# An antibody Fv against the PAZ domain of rice argonaute 3

This site on the PAZ domain of protein argonaute 3, from Oryza sativa subsp. japonica, mixes hydrophobic side chains with charged ones, mostly on loops. A binder has to cover the greasy surface while leaving charges and backbone groups with water or a polar partner.

Target sequence: SVLDLVKTMKFMEYPLLEDQLKKLNNALKGLCVTVSHRKTEEKYTVKGLTDKPADQITFKDSKSGQTTKLIEYYKETYKKEIEHPMLPCLDLSKSKSKQNYVPIEFCNIPE

Starting Fv: VH: EVQLVQSGAEVKKPGSSVKVSCKASGGKLSNYAISWVRQAPGQGLEWMGGISLFYDTINYAQKFQGRVTITADESTSTAYMELSSLRSEDTAVYYCARRANFSRENSESWGQGTLVTVSS VL: NFMLTQPHSVSESPGKTVTISCTRSSGSISKYGVYWYQQRPGSAPTTVIYRNTKRPSGVPDRFSGSIDSSSNSASLTISGLKTEDEADYYCQSADSSEDIYVFGGGTKLTVL

In silico complex, binder last:
Amino acid sequence: SVLDLVKTMKFMEYPLLEDQLKKLNNALKGLCVTVSHRKTEEKYTVKGLTDKPADQITFKDSKSGQTTKLIEYYKETYKKEIEHPMLPCLDLSKSKSKQNYVPIEFCNIPE
Amino acid sequence: EVQLVQSGAEVKKPGSSVKVSCKASGGKLSNYAISWVRQAPGQGLEWMGGISLFYDTINYAQKFQGRVTITADESTSTAYMELSSLRSEDTAVYYCARRANFSRENSESWGQGTLVTVSS
Amino acid sequence: NFMLTQPHSVSESPGKTVTISCTRSSGSISKYGVYWYQQRPGSAPTTVIYRNTKRPSGVPDRFSGSIDSSSNSASLTISGLKTEDEADYYCQSADSSEDIYVFGGGTKLTVL
């Protein structure tokens, strides 16, 4: 999984230094991944890491117009509790208008 | 907001062992790294070792290699430090400290400290 | 392994500014995060600077951290000194080759 790859880097710094985040971002950018929180075999290209950790990401719900936290969206929509809310998400967006941020723990590298 | 509560003070004889606990009241241990730090009376802070359940790693300062054992129990959110073959120079306050993984904001917390006195 | 060297003590008057240095003996000071801790007598340490320059929530902005690659050192600067700043201060950094942390020897700050 992508989470296993992140763990192999074994950074001592908590929180990560900017150089370490850049290293991680460069290692992940361009990877082809699948997601486990949805019943799809669609493959996505990683555009990078989000700037904020999963527990600090918000977006405006197009239906309600309300600001929604990403972790609550995943809990309500996918019935998934995020195990590692302090990690950044992968940006799997296909376009600027269709944001798709996915917690790293739900992302897999296909064989 | 996270609190680390350590076990109470202990008086030990030379040659024995001590096991200090450090219980976290928030977040999963797998999201944090736990360090153990000691401070002898009138002396500075000394890093002893640490554990990361996220990386599945345990590291010890060379000075304590072979005498210290650090473990953690995710089900109780408790980390442990055991120091064996105690000597009088091991008399110190022992602290645990916790840092969050990958947070861009500081989330470091320290326990209240545990006095371990080694005397005959 | 490496050492972090701090002055044993510094003193200054209320309202003035002090700088506490932390010099790394080997490896680059800028490659790993430098943390600064304040410890008052009888209390556990508290973080005043993390990742070289960042302040935790609740730490006054008169505390600042910096890195100087040319001298291979970090500095904690406290401006507008108050009597409550009287404490011991420690720096900490890492050694990735051994996966360990090292504290500086500590600096006693006296506010006269």
């Amino acid at each position: 999984s992508v989470l296993d790859l992140v763990k192999t880097m074994k950074f001592m710094e908590y929180p990560l230094l900017e150089d370490q985040l850049k290293k991680l971002n460069n290692a992940l950018k361009g990877l082809c991944v699948t997601v486990s929180h949805r019943k799809t075999e669609e493959k996505y290209t990683v555009k990078g890491l989000t700037d904020k950790p999963a527990d600090q990401i918000t977006f405006k719900d197009s239906k309600s117009g309300q600001t929604t936290k990403l972790i609550e969206y995943y809990k309500e929509t996918y019935k998934k509790e995020i195990e590692h809310p302090m990690l950044p998400c992968l940006d799997l967006s296909k376009s600027k208008s269709k944001q798709n941020y996915v917690p790293i723990e739900f992302c897999n590298i296909p064989e | 907001e996270v609190q680390l509560v350590q076990s109470g003070a202990e008086v030990k004889k030379p040659g024995s062992s001590v096991k200090v606990s450090c219980k976290a009241s928030g977040g999963k241990l797998s999201n944090y790294a736990i360090s153990w730090v000691r401070q002898a009376p009138g002396q500075g802070l000394e890093w002893m070792g640490g554990i990361s359940l996220f990386y599945d790693t345990i590291n010890y300062a060379q000075k304590f290699q072979g005498r210290v054992t650090i473990t953690a129990d995710e089900s109780t959110s408790t980390a442990y430090m055991e120091l064996s073959s105690l000597r009088s120079e091991d008399t110190a306050v022992y602290y645990c400290a916790r840092r969050a993984n990958f947070s861009r904001e500081n989330s470091e917390s320290w326990g209240q400290g545990t006095l371990v006195t080694v005397s005959s | 392994n490496f050492m972090l060297t701090q002055p044993h003590s510094v003193s200054e008057s209320p309202g003035k500014t002090v700088t506490i240095s932390c010099t790394r003996s080997s490896g680059s000071i800028s490659k790993y995060g430098v943390y600064w801790y304040q410890q008052r007598p009888g209390s556990a340490p508290t973080t005043v600077i993390y990742r070289n320059t960042k302040r935790p929530s609740g730490v006054p902005d008169r505390f600042s951290g910096s890195i100087d690659s040319s001298s291979n050192s970090a500095s904690l600067t406290i401006s507008g000194l108050k009597t409550e700043d009287e404490a011991d201060y420690y720096c900490q950094s890492a050694d990735s080759s051994e996966d360990i942390y090292v504290f500086g020897g500590g600096t006693k700050l006296t506010v006269l």

Nothing here is measured; all structures and outcomes are computed predictions. Binder residues carry H: or L: for the heavy or light chain, and target residues have no prefix. Numbering is sequential along each chain. Each mutant is built on the working design, the best so far, and its swaps are kept only if it does better.

## The heavy-chain loops and their light-chain neighbours

For the H:N101->I mutant, the predicted strength of binding grows. This CDR-H3 position rests against Y14 before and after, while H:A100 loses contact with M86. Isoleucine probably suits the aromatic ring better than an amide, which is costly to remove from water. The swap joins the working design.

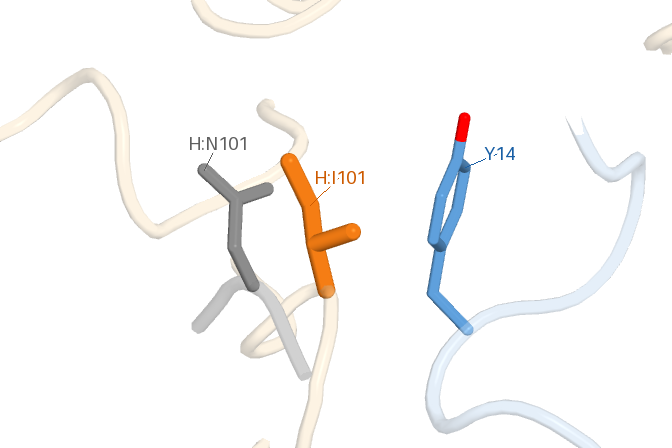
H:N101->I beside Y14, with the old side chain gray, the new one orange and target residues blue. Each close-up shows one of several predicted models, with close polar atoms joined by dashes; the discussion ignores those that don't recur across predictions.

Here H:F54->W is examined, and modelled binding is diminished by it. The CDR-H2 phenylalanine lies against L3, K7 and L87. The mutant cannot be placed reliably, so it is only an inference that the larger ring fits poorly.

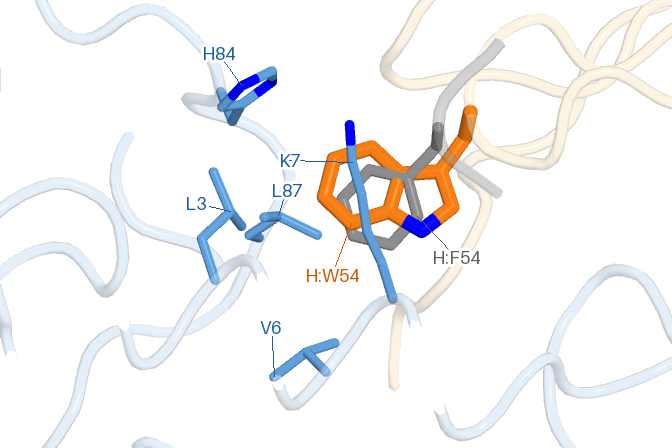
H:F54->W with L3, V6, K7, H84 and L87.

When H:K28->V + H:N31->M + H:Y55->E is introduced, predicted binding declines sharply. Beforehand, H:K28 touches E83, H:N31 hydrogen-bonds to H84 and meets M86, and H:Y55 lies along K7, K10 and Y14. No dependable structure emerges. Lost hydrogen bonding and aromatic packing may outweigh any attraction between glutamate and the lysines.

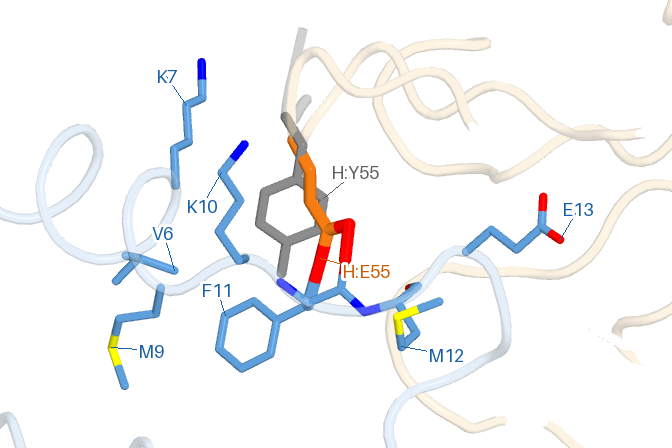
H:Y55->E with nearby target residues, including K7, K10 and F11.

The computed outcome of H:F102->V + L:Y32->K + L:Y35->N is a loss of target engagement. In the working design, H:F102 sits among V6, L16, L24 and L87, L:Y32 meets E13, and L:Y35 hydrogen-bonds to the Y14 backbone. The mutant's placement is uncertain, but valine and asparagine may be too short to keep those contacts.

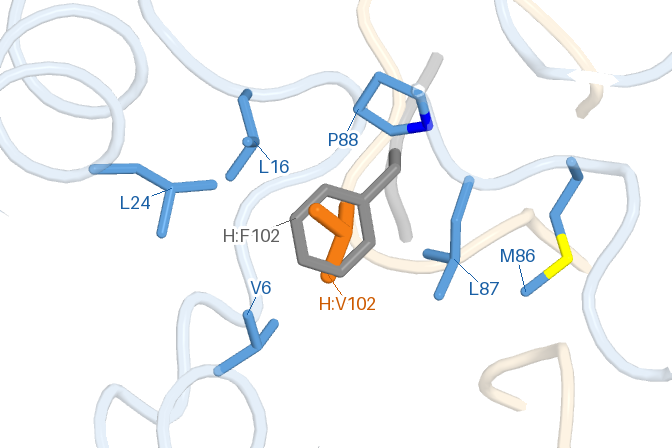
H:F102->V with V6, L16, L24, M86, L87 and P88.

## CDR-H3 and the light-chain rim

For H:I101->Y + L:Y32->D, the expected strength of binding shrinks. The new tyrosine reaches M12 as well as Y14, while the aspartate only grazes E13 and L17. The Fv shifts, parting H:F54 from L87 and H:Y55 from Y14, although other contacts form. Either the added bulk or an acid near E13 could be responsible.

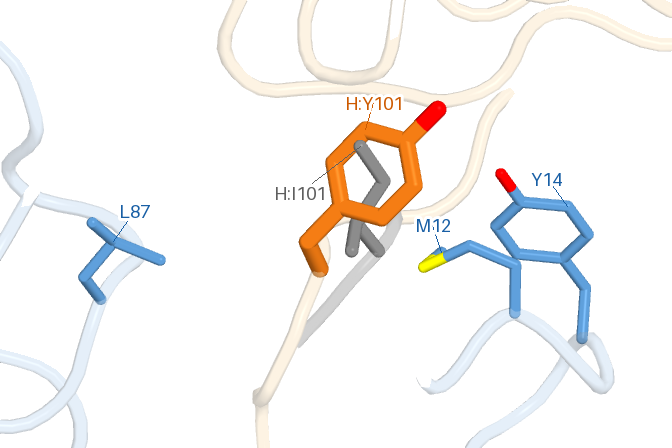
H:I101->Y with M12, Y14 and L87.

The next mutant is H:S103->M + L:Y32->K + L:R51->K, and predicted binding is enhanced. Where serine only brushes P15 and L16, methionine reaches L21, D51, K52, P53 and P88. L:K32 has less contact with E13 than the tyrosine does, while L:K51 stays against P15 and L17 and adds a hydrogen bond to the L16 backbone. The methionine's new packing is a plausible cause, though this mutant alone cannot establish that. All three swaps are carried forward.

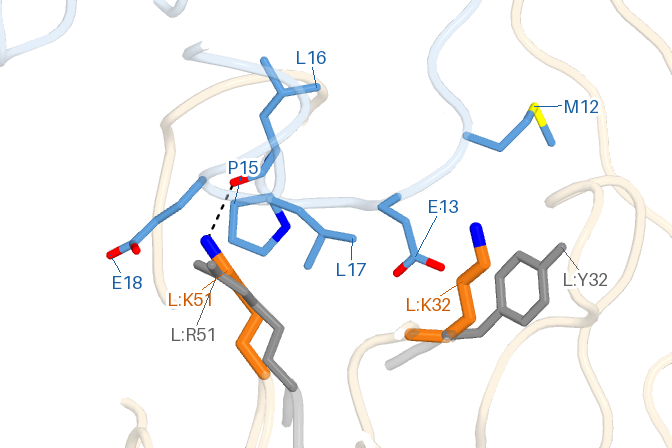
L:R51->K and L:Y32->K with M12, E13 and P15 through E18.

When L:K32->Y + L:K51->R is introduced into the working design, modelled binding improves. Both swaps restore starting residues. L:Y32 skims E13 as the lysine does, and L:R51 keeps P15 and the L16 hydrogen bond but gives up L17. These local contacts do not explain the gain, though elsewhere H:F102 gains F11, and L:A94 and L:Y101 settle against M12. The reversions stay. That isolates H:S103->M as a predicted improvement over H:N101->I alone.

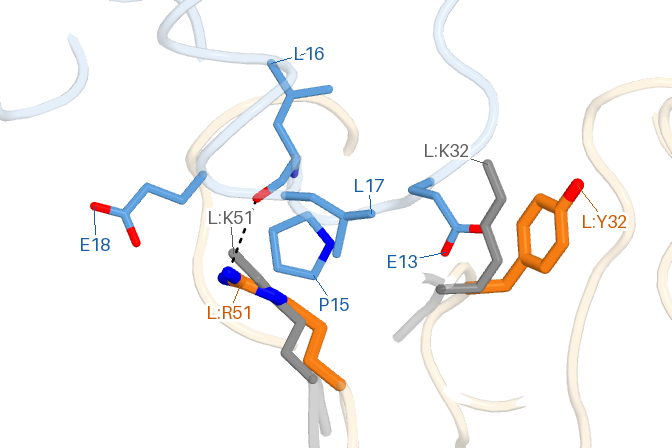
L:K51->R and L:K32->Y with E13 and P15 through E18.

## Around the target loop from F11 to P15

The predicted outcome of H:I101->W + L:Y50->M is a large loss of engagement. Isoleucine spans Y14 and M86, whereas tryptophan leaves Y14 to lie on M86 and L87. The light-chain framework position trades P15 for Y14, and H:F54 loses V6 and L87. The indole may be too large here, but its effect cannot be separated from the methionine's.

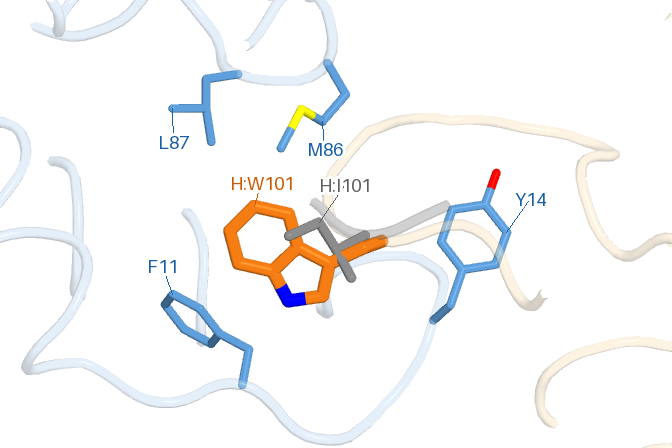
H:I101->W with F11, Y14, M86 and L87.

For L:Y32->F + L:Y50->L + L:D99->L, computed binding strength shrinks. L:F32 loses even the light touch on E13, and L:L50 leaves P15 for Y14, adding a hydrogen bond through its own backbone. L:L99 meets F11 and E13, where the aspartate only grazes M12. The Fv moves, taking H:A33 off Y14 and H:F54 off V6 and L87, which may cost more than the new packing returns.

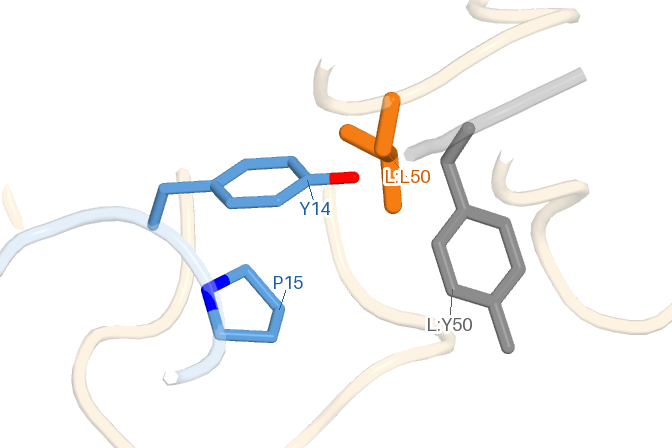
L:Y50->L with Y14 and P15.

Here H:Y55->W + L:Y101->W is examined, and predicted binding is greatly diminished. H:W55 keeps the tyrosine's partners and adds V6, which H:F54 loses. L:W101 has no lasting contact, forfeiting both the packing on M12 and the hydrogen bond to its backbone. That loss may contribute, and a new salt bridge from H:D56 to K10 does not rescue the mutant.

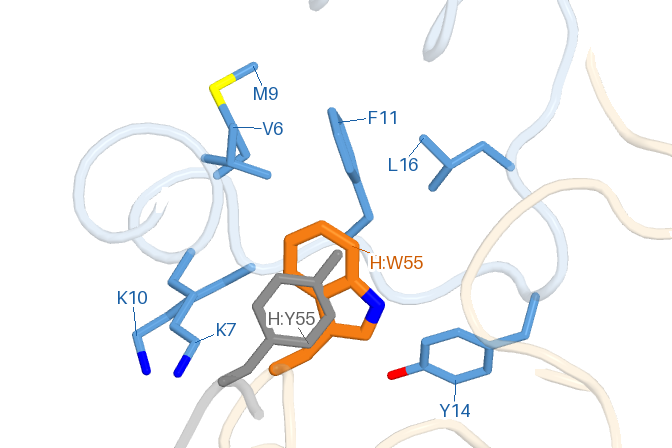
H:Y55->W with its surroundings, including V6, K7, K10, F11 and Y14.

When H:I101->Q is introduced alone, expected binding declines steeply. Isoleucine's packing on Y14 and M86 gives way to glancing contact with these and F11. H:A33 and H:Y55 also leave Y14, despite new hydrogen bonds elsewhere. Both glutamine and asparagine fare worse than isoleucine, suggesting that this spot prefers a nonpolar side chain.

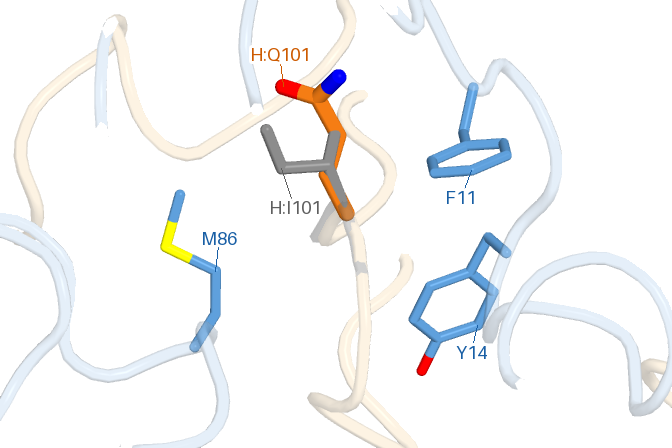
H:I101->Q with F11, Y14 and M86.

The modelled outcome of H:R99->W + L:G33->S is a severe loss of engagement. H:R99 normally leans on Y14, and the backbone of L:G33 hydrogen-bonds to E13. Both swaps add bulk beside this loop, but without a trustworthy structure, crowding remains a guess.

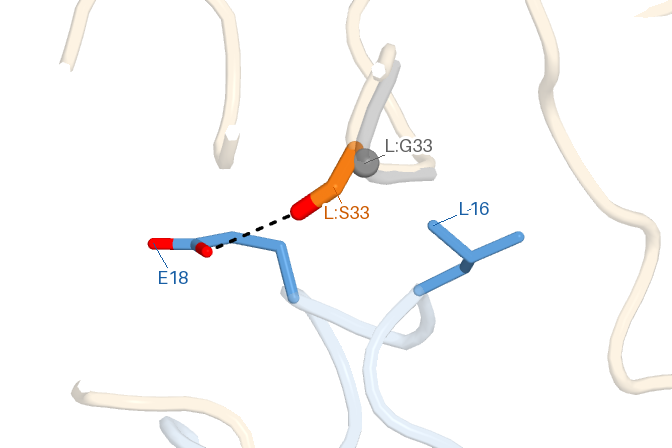
L:G33->S with L16 and E18, the old binder laid onto the new pose.

For H:A33->W + H:Y55->W + L:R51->V, predicted binding strength shrinks greatly. Both tryptophans keep their predecessors' partners: Y14 for H:W33, and K7, K10, F11 and Y14 for H:W55. Valine touches P15 and L17 but cannot replace arginine's hydrogen bond to the L16 backbone. H:N31 also loses its bond to the E83 backbone, and H:F54 loses V6. The added hydrophobic bulk apparently fails to offset these losses.

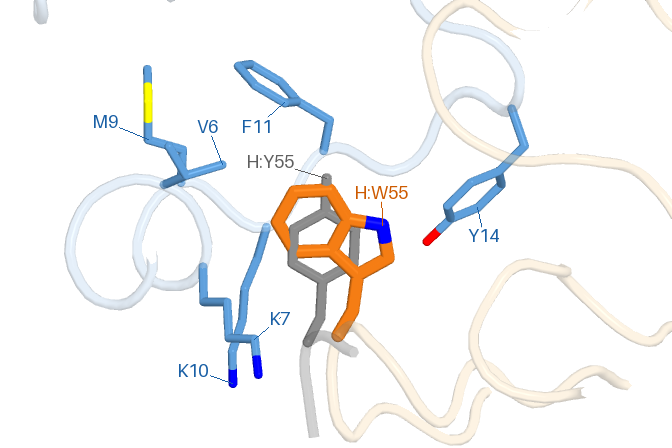
H:Y55->W with V6, K7, M9, K10, F11 and Y14.

## The acidic edges and CDR-H2

With H:K28->I + H:M103->S + H:R104->T, computed binding is strongly diminished. Isoleucine still touches E83 but forms no salt bridge, and threonine exchanges the salt bridge with D55 for a hydrogen bond to the D51 backbone. Serine gives up the methionine's patch and its backbone hydrogen bond with M86, and the Fv shifts. This agrees with the earlier benefit of methionine, although the lost charges may also matter.

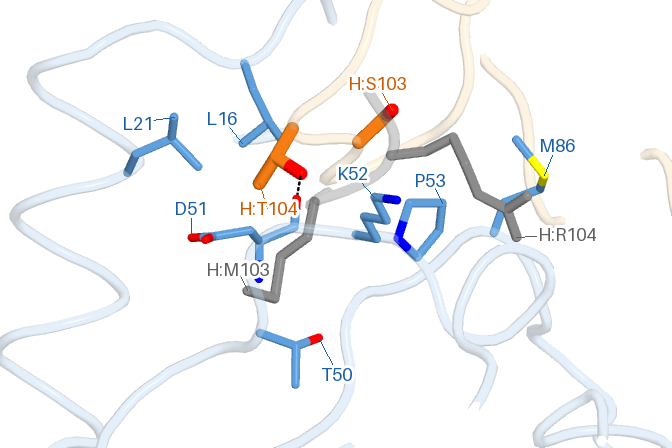
H:R104->T and H:M103->S with L16, L21, T50 through P53 and M86, the old binder laid onto the new pose.

When H:K28->Q + H:F54->Y + H:Y55->N is introduced, predicted binding declines sharply. No reliable arrangement is found. The swaps remove the charge paired with E83, add a hydroxyl to the ring lying among L3, V6, M86 and L87, and delete the ring beside F11 and Y14. Any of these could contribute.

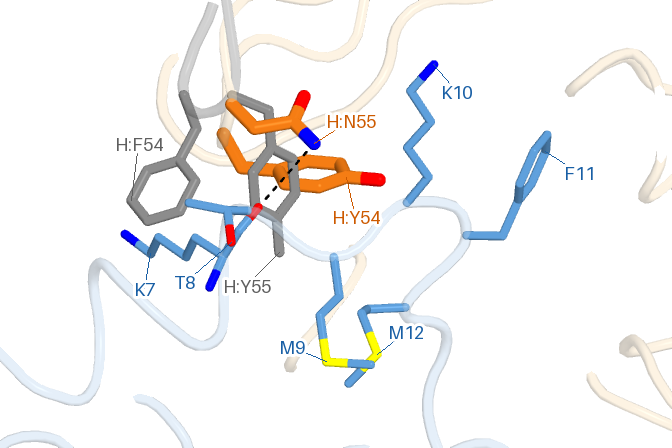
H:F54->Y and H:Y55->N with K7 through M12, the old binder laid onto the new pose.

## The whole interface

The best design is the starting Fv with H:N101->I + H:S103->M. It is predicted to bind far better than the start, with moderate confidence in the modelled interface.

Final Fv: VH: EVQLVQSGAEVKKPGSSVKVSCKASGGKLSNYAISWVRQAPGQGLEWMGGISLFYDTINYAQKFQGRVTITADESTSTAYMELSSLRSEDTAVYYCARRAIFMRENSESWGQGTLVTVSS VL: NFMLTQPHSVSESPGKTVTISCTRSSGSISKYGVYWYQQRPGSAPTTVIYRNTKRPSGVPDRFSGSIDSSSNSASLTISGLKTEDEADYYCQSADSSEDIYVFGGGTKLTVL

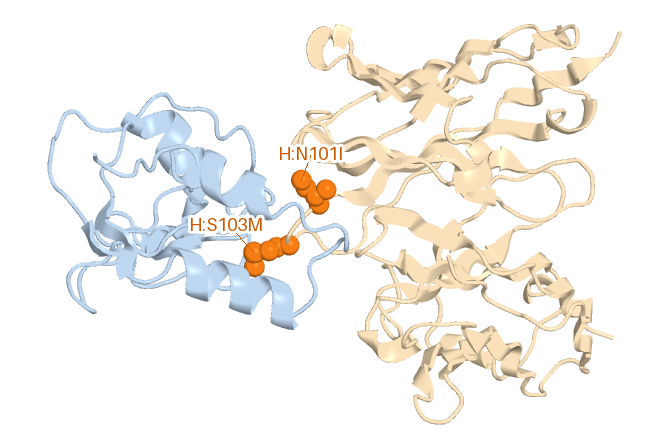
The final complex, target pale blue and binder pale orange, with the side chains from H:N101->I + H:S103->M as orange spheres.

The predictions favor a hydrophobic CDR-H3, with a compact aliphatic residue at H:101 against Y14 and M86, and a long, flexible one at H:103 reaching L21, P53 and P88. They also prefer phenylalanine to tryptophan at H:54.

The remaining preferences rest on contacts and combined swaps, so they are less certain. They favor keeping H:F102 and H:Y55 for aromatic packing, H:A33 and H:R99 beside Y14, L:Y50 on P15, and the positive charges of H:K28 and H:R104 opposite E83 and D55. H:N31, L:G33, L:Y35, L:R51 and L:Y101 supply hydrogen bonds, mostly to target backbone.

The predictions disfavor amides at H:101 and changes that pull CDR-H2 off its hydrophobic patch. Extra size is no shortcut either: every mutant that introduces a tryptophan is predicted to bind worse.